User: The target is a bacterial acyl carrier protein.
Target sequence: MTELRETVRQFILANFLQGEDPSNLTDDTELKESGILDSLSTLKLVSFLEETFKVEFEANDLDAGNLASLASIEKLVRSKQK
Starting nanobody, numbered sequentially: QVQLQESGGGLVQAGGSLRLSCAASGRLYSTTIMGWFRQAPGKEREFVAAVLASGRVSYNADSVKGRFTISRDNAKNTVSLQMNSLKPEDTAVYYCAAIPAYITEEGEPDYWGQGTQVTVSS

Backbone model:
Amino acid sequence: MTELRETVRQFILANFLQGEDPSNLTDDTELKESGILDSLSTLKLVSFLEETFKVEFEANDLDAGNLASLASIEKLVRSKQK
Amino acid sequence: QVQLQESGGGLVQAGGSLRLSCAASGRLYSTTIMGWFRQAPGKEREFVAAVLASGRVSYNADSVKGRFTISRDNAKNTVSLQMNSLKPEDTAVYYCAAIPAYITEEGEPDYWGQGTQVTVSS
């Protein structure tokens, strides 16, 4: 797991899955369908990504497929880093 | 601390429009999310819409998609909710919220306004 993806994983665990077994969040976890990402938690995640990785997102970047998994999020962030 | 003041509520006929506004006073964290929640009589408070500090990214609840538009003016520290095509089921007290994007060592709390009544008549 890359440093970027692990950073995102730890953010989700700490902010949206407090007190849960860390093994419940894997690379295969469907973040939106599992309820981990709803409208508000998505905004919190995107704000974290922009601040942490110094990137800027637009509304179209946040389509459900782009945030479906840790792998999708990493791909999205890297696409904004050039 | 931070105080939020809503305005723009009122009585409107179904199909009509209202624009809510919320002004924040005091210091907001630079990553603070601003948004709107509502609570109808006998129901739990529910999410309506929110927007990131940049003003560029926002979400609306499914029940209001296509009808409500949230916008944010960071120079004035305000957030607005344009509500179009209003339905009687939109009747509720609407609350402005300022919510930290993530947990910090400072433990910054969520901030809530006092609410503004929106009543949509048939």

Expert: All structures and binding outcomes here come from computation, not experiment.

User: What do the nanobody replacements A50I and R56K do?

Expert: In CDR2, A50 grazes target L43, while R56 forms salt bridges with target E56 and E58. The candidate ranks lower, with no reliable binding geometry. Lysine keeps the charge, so the trouble may be losing arginine's shape or crowding position 50.

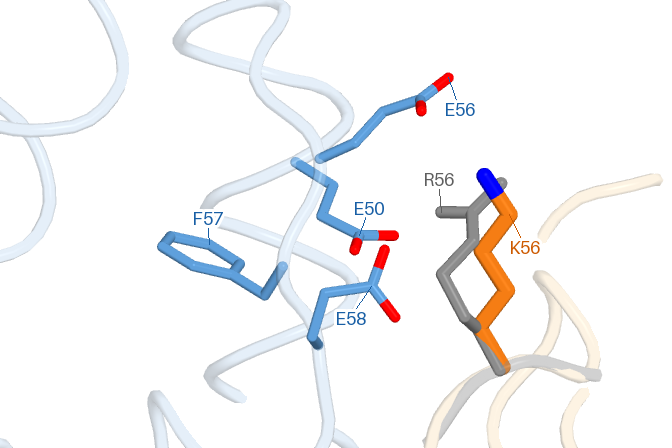
R56K is overlaid on the earlier pose near target E50, E56, F57 and E58, with the old side chain gray, the new orange and the target blue. Only one of the repeated predictions is pictured each time, with dashes for its possible hydrogen bonds; the text follows the consensus of the predictions, so the two can differ.

User: And A50D with R56L?

Expert: The same light contact and salt bridges are at stake. This pair also ranks lower and cannot be placed reliably. Putting a charge beside target L43 and removing one near the target's glutamates could both hurt.

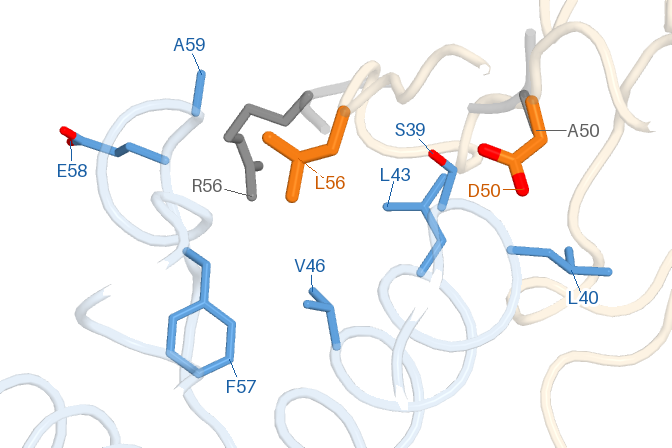
A50D and R56L are shown with target L43, F57 and E58.

User: What about S58T with A101R?

Expert: S58 in CDR2 brushes target L43, and A101 in CDR3 brushes target F11, K44 and S47. The ranking is about level, so the parent sequence stays. T58 skims target A59 and R101 forms a salt bridge with target E51, but the nanobody shifts and its L52 loses contacts, perhaps cancelling any gain.

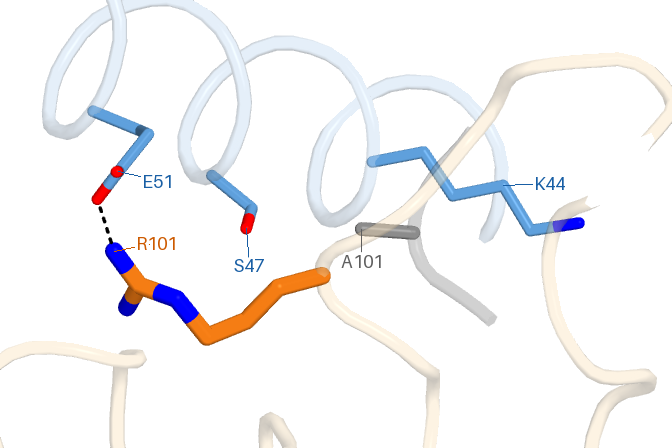
A101R is shown with target K44, S47 and E51.

User: How does A50M with P100V fare?

Expert: A50 lightly touches target L43, as P100 in CDR3 does target K44. It ranks lower, and its placement is uncertain. Position 50 may have little room, though it never changes alone.

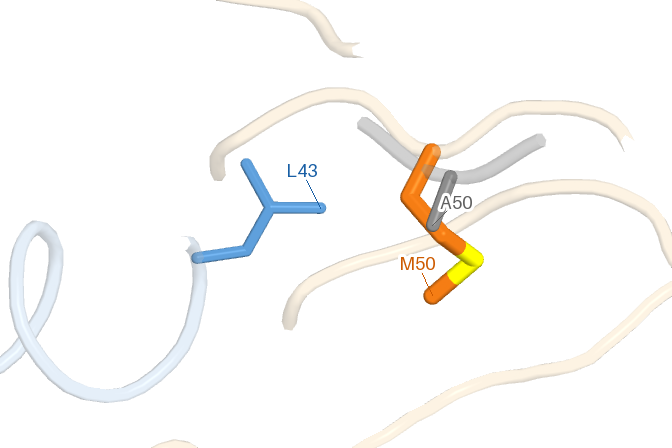
A50M appears beside target L43.

User: What happens with T31N?

Expert: T31 in CDR1 skims target S47 and E51. The ranking hardly moves. N31 still skims S47, while nanobody Y102 gains a hydrogen bond to target E51 and R56 loses its bridge to target E56, possibly an even trade.

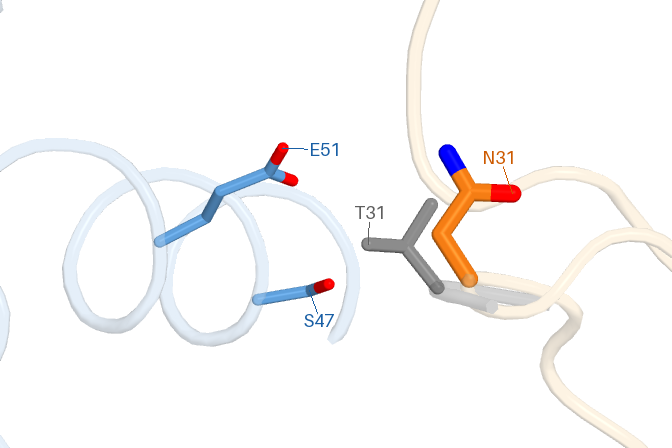
T31N is drawn with target S47 and E51.

User: And I33D with R56N?

Expert: I33 in CDR1 rests against target L40, L43 and K44, and R56 pairs with the target's glutamates. Together they rank lower, leaving no dependable model of the complex. Aspartate probably suits that hydrophobic patch poorly, and neutral asparagine cannot form salt bridges.

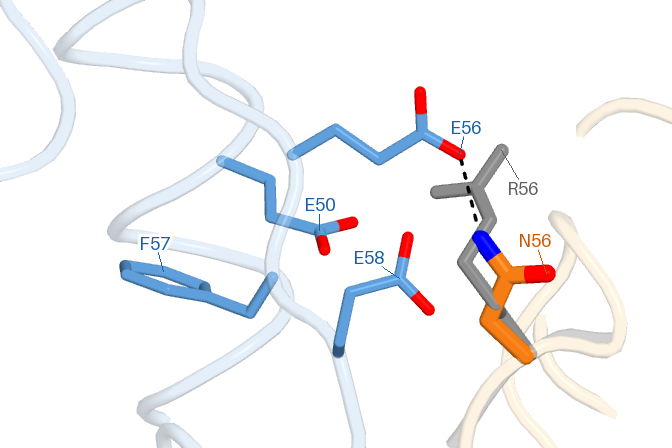
R56N is shown with target E50, E56, F57 and E58.

User: What does Y102W do?

Expert: Y102 in CDR3 lies against target F11 and F48. Tryptophan ranks about the same. It keeps both contacts and adds target S47 and E51, suggesting that either aromatic ring serves this patch.

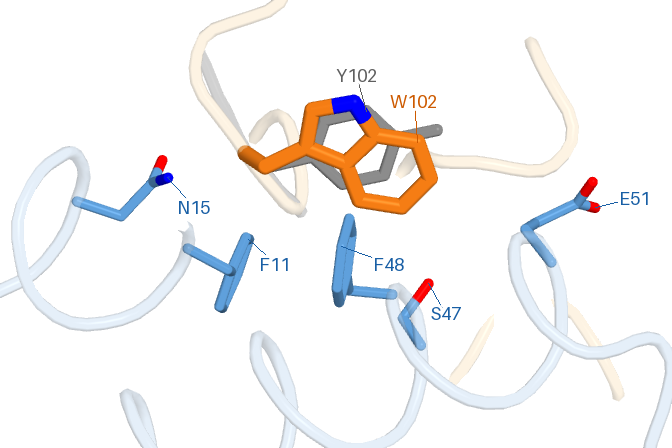
Y102W appears with target F11, S47, F48 and E51.

User: What about I33A alone?

Expert: This shortens the side chain touching target L40, L43 and K44. The candidate ranks lower. Alanine retains only L43, and although other nanobody residues gain contacts, they apparently cannot replace isoleucine's hydrophobic bulk.

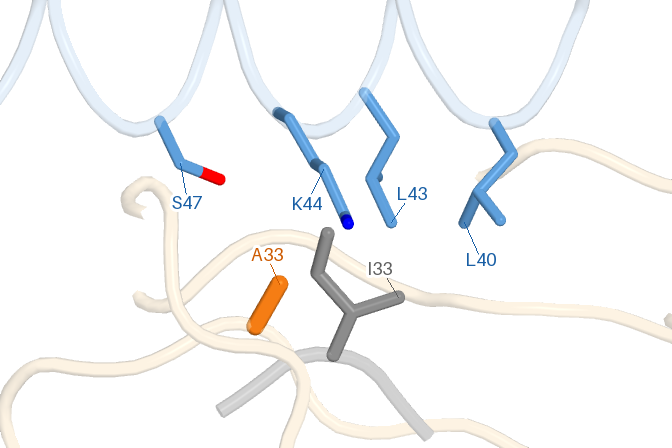
I33A is drawn with target L40, L43 and K44.

User: And L52V with P100K?

Expert: L52 in CDR2 contacts target L43, V46 and S47, while P100 grazes target K44. The ranking is essentially unchanged. V52 keeps only L43 and K100 still grazes K44, so leucine's extra reach seems dispensable.

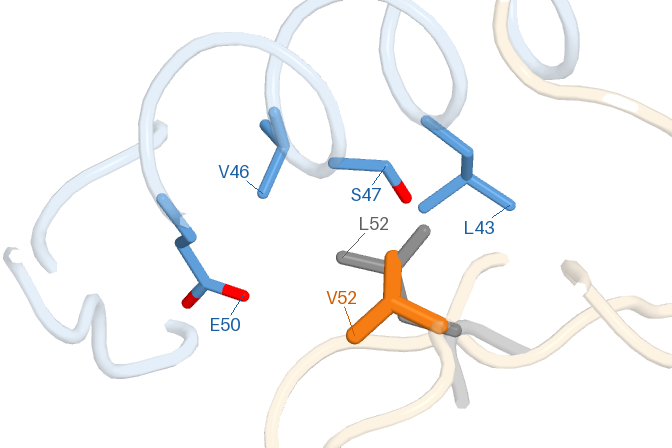
L52V is shown with target L43, V46 and S47.

User: How about L52A with V57L?

Expert: L52 meets that same stretch of target helix, and V57, also in CDR2, contacts target E58 and L62. This candidate ranks higher and becomes the parent sequence. A52 only brushes target L43 and S47, while L57 adds target V46 and F57. Nanobody R56 loses its bridge to target E56. The longer leucine may fill space that alanine frees, but neither replacement is tested alone.

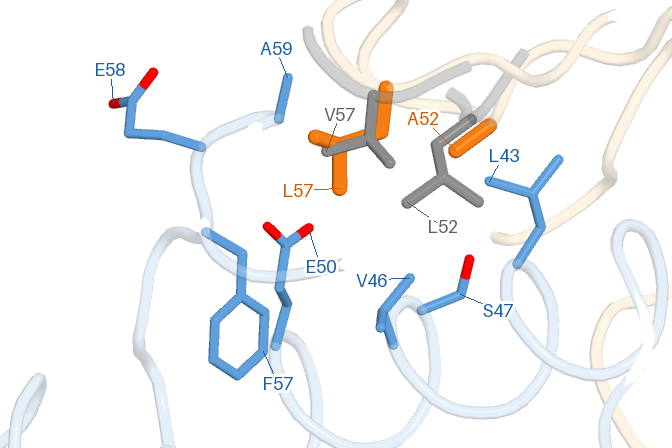
L52A and V57L appear with target L43, V46, S47 and F57.

User: What do A101M and Y102V do?

Expert: A101 skims target F11, K44 and S47, and Y102 leans on target F11 and F48. The pair ranks lower. M101 settles against target K44, S47 and F48, but V102 merely grazes target N15, and nanobody Y59 loses target L62. Removing the aromatic ring is a plausible cause.

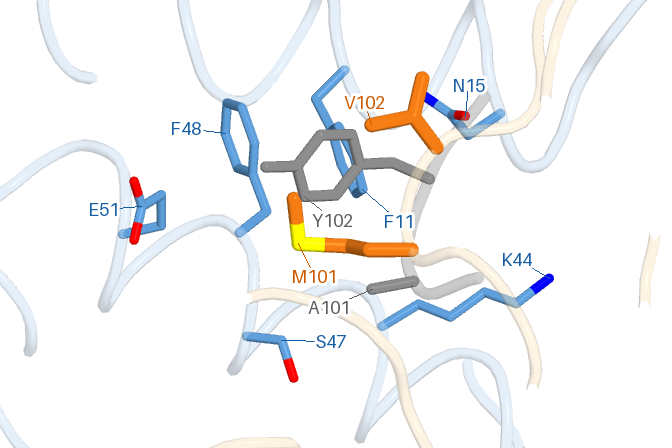
A101M and Y102V are drawn with target F11, N15, K44 and F48.

User: And L57I with Y59F?

Expert: L57 touches target V46, F57, E58 and L62. Y59 in CDR2 covers target S39, T42, L43 and L62, hydrogen-bonding to the L62 backbone. The result is roughly a tie. I57 contacts target L43, F57 and L62, while F59 loses L62 and the hydrogen bond, suggesting that the hydroxyl is not essential.

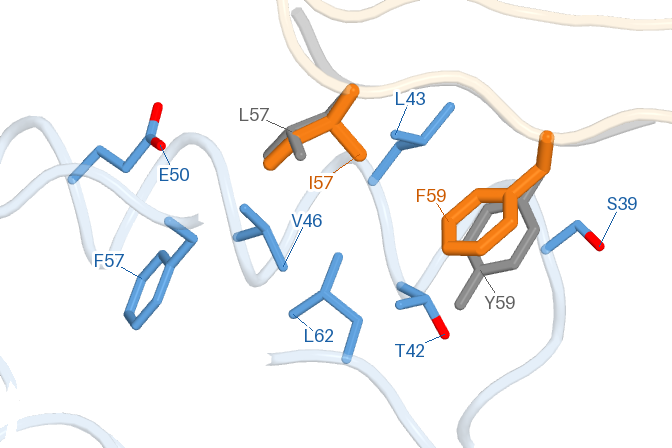
L57I and Y59F are shown with target T42, L43, F57 and L62.

User: What about I103P?

Expert: I103 in CDR3 touches target N15 and hydrogen-bonds to it through its own backbone. Proline ranks about level and is not kept. It lacks a backbone NH and only brushes N15, so that interaction probably contributes little.

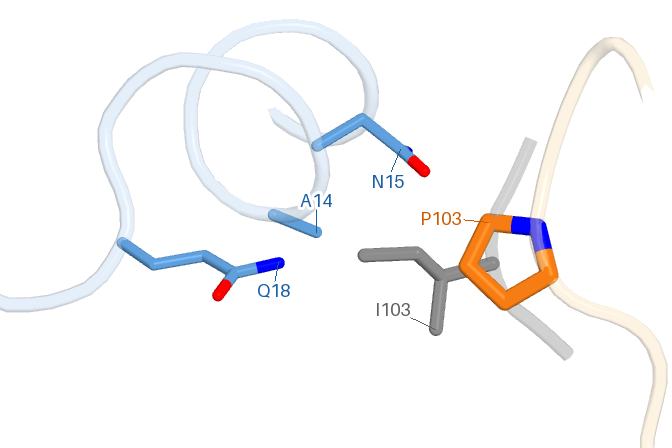
I103P appears with target A14, N15 and Q18.

User: How does A52V with L57P fare?

Expert: A52 grazes target L43 and S47, and L57 spans target V46, F57, E58 and L62. This one ranks lower. V52 presses against target L43, P57 loses target E58, and nanobody R56 loses a salt bridge the parent sequence makes with target E50. Despite new hydrogen bonds from nanobody T31 and S54, proline may distort CDR2.

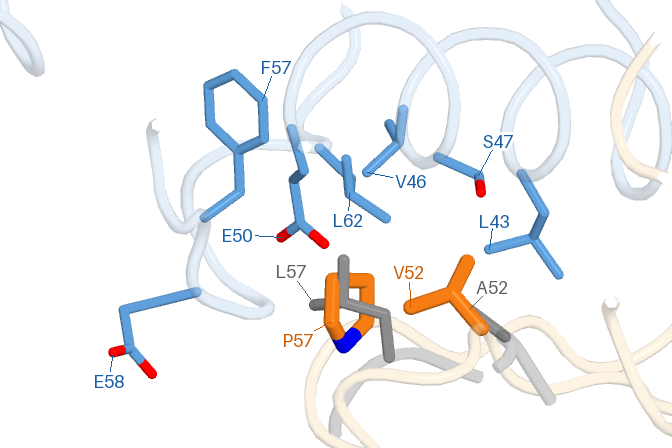
A52V and L57P are drawn with target L43, E50, F57 and E58.

User: And A52P with A101N?

Expert: Both alanines touch the target lightly, around S47. The candidate ranks far lower. P52 meets target L43, and N101 skims target S47, F48 and E51. Nanobody I33 loses target L40, while R56 and Y59 lose hydrogen bonds to the target backbone. Proline could be straining CDR2, but asparagine may share the blame.

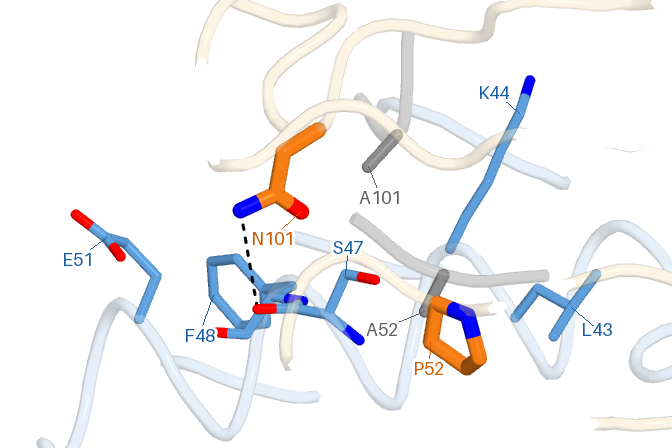
A52P and A101N are shown with target L43, S47, F48 and E51.

User: What happens with R56E and P100R?

Expert: R56 now bridges to target E50, touches target E56 and hydrogen-bonds to the backbone of target F57. P100 grazes target K44. The ranking is lower. The new glutamate makes no lasting contact, probably repelled by the acidic surface, while R100 still only grazes K44.

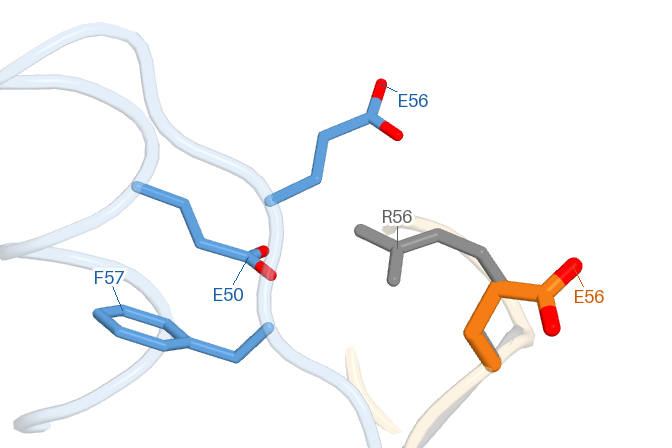
R56E appears with target E50, E56 and F57.

User: What about Y59I with I103P?

Expert: Y59 covers target S39, T42, L43 and L62 and bonds to the L62 backbone, while I103 bonds to target N15. The pair ranks higher, and both replacements enter the parent sequence. I59 keeps those neighbors without the hydrogen bond, and P103 just brushes N15. Since I103P alone changes little, isoleucine likely drives the gain, perhaps by fitting the target's leucines better.

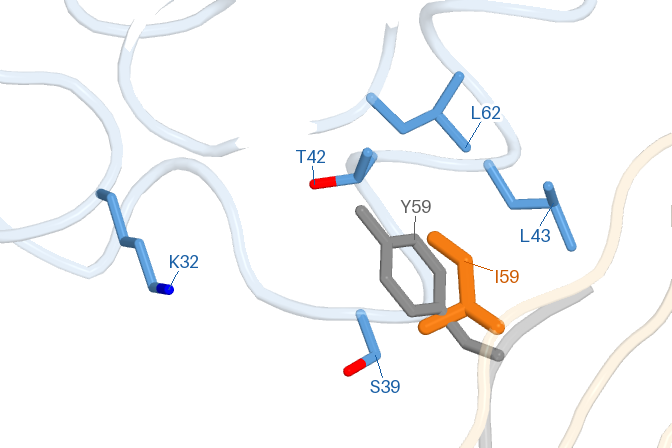
Y59I is drawn with target S39, T42, L43 and L62.

User: And V51Y?

Expert: V51 in CDR2 makes only glancing contact with target L43. Tyrosine ranks higher and joins the parent sequence. Its own contact stays marginal, but nanobody A53 and S54 gain hydrogen bonds to target S47 and E50, respectively. Framework F47 reaches target L43, while I59 loses target S39. The benefit seems indirect, perhaps from reshaping the loop.

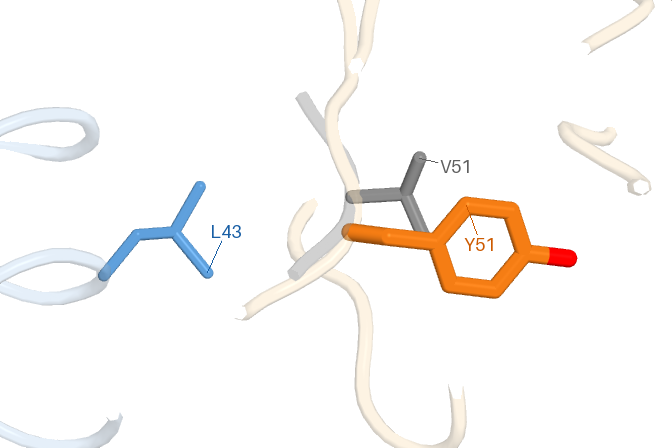
V51Y is shown beside target L43.

User: What does E105S do?

Expert: E105 in CDR3 has no persistent target contact. The ranking stays about the same, so the parent sequence stands. Serine is equally uninvolved, which probably explains the tie, although nanobody I59 regains target S39.

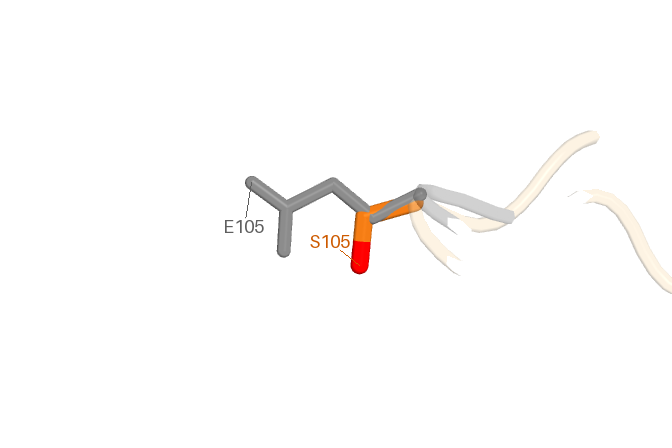
E105S is shown, with no target residue close enough to draw.

User: Which design is best overall, and what does this target want?

Expert: The best carries V51Y, L52A, V57L, Y59I and I103P. It ranks far higher than the start, with a confidently predicted interface.
Final sequence: QVQLQESGGGLVQAGGSLRLSCAASGRLYSTTIMGWFRQAPGKEREFVAAYAASGRLSINADSVKGRFTISRDNAKNTVSLQMNSLKPEDTAVYYCAAIPAYPTEEGEPDYWGQGTQVTVSS

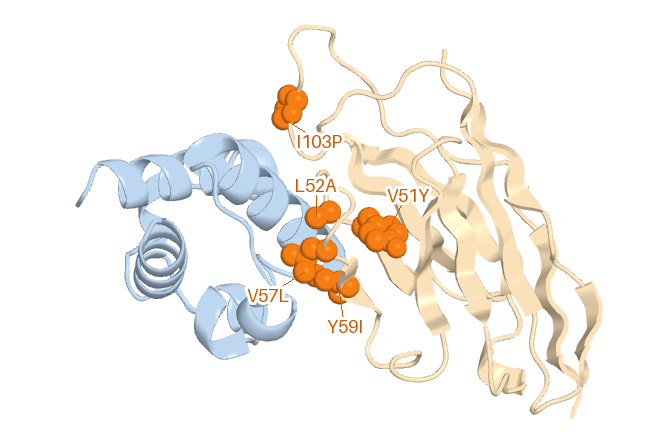
The final complex shows the target in pale blue, the nanobody in pale orange and the changed side chains as orange spheres.

The predictions favor hydrophobic cover for target L40, L43 and L62, supplied by nanobody I33, L57, I59 and I99 with framework F37 and F47. They favor an aromatic ring at nanobody position 102 against target F11 and F48, and arginine at 56, which in the final model bridges to target E50 and E56. Alanine at 52 works alongside L57, and tyrosine at 51 appears to help CDR2 hydrogen-bond to target S47 and E50. Nanobody positions 31, 103 and 105 tolerate the replacements tried.

The predictions disfavor shrinking nanobody I33. Replacing its A50 or R56, losing the ring at 102, and placing proline at 52 or 57 also look risky, though that evidence comes from paired replacements.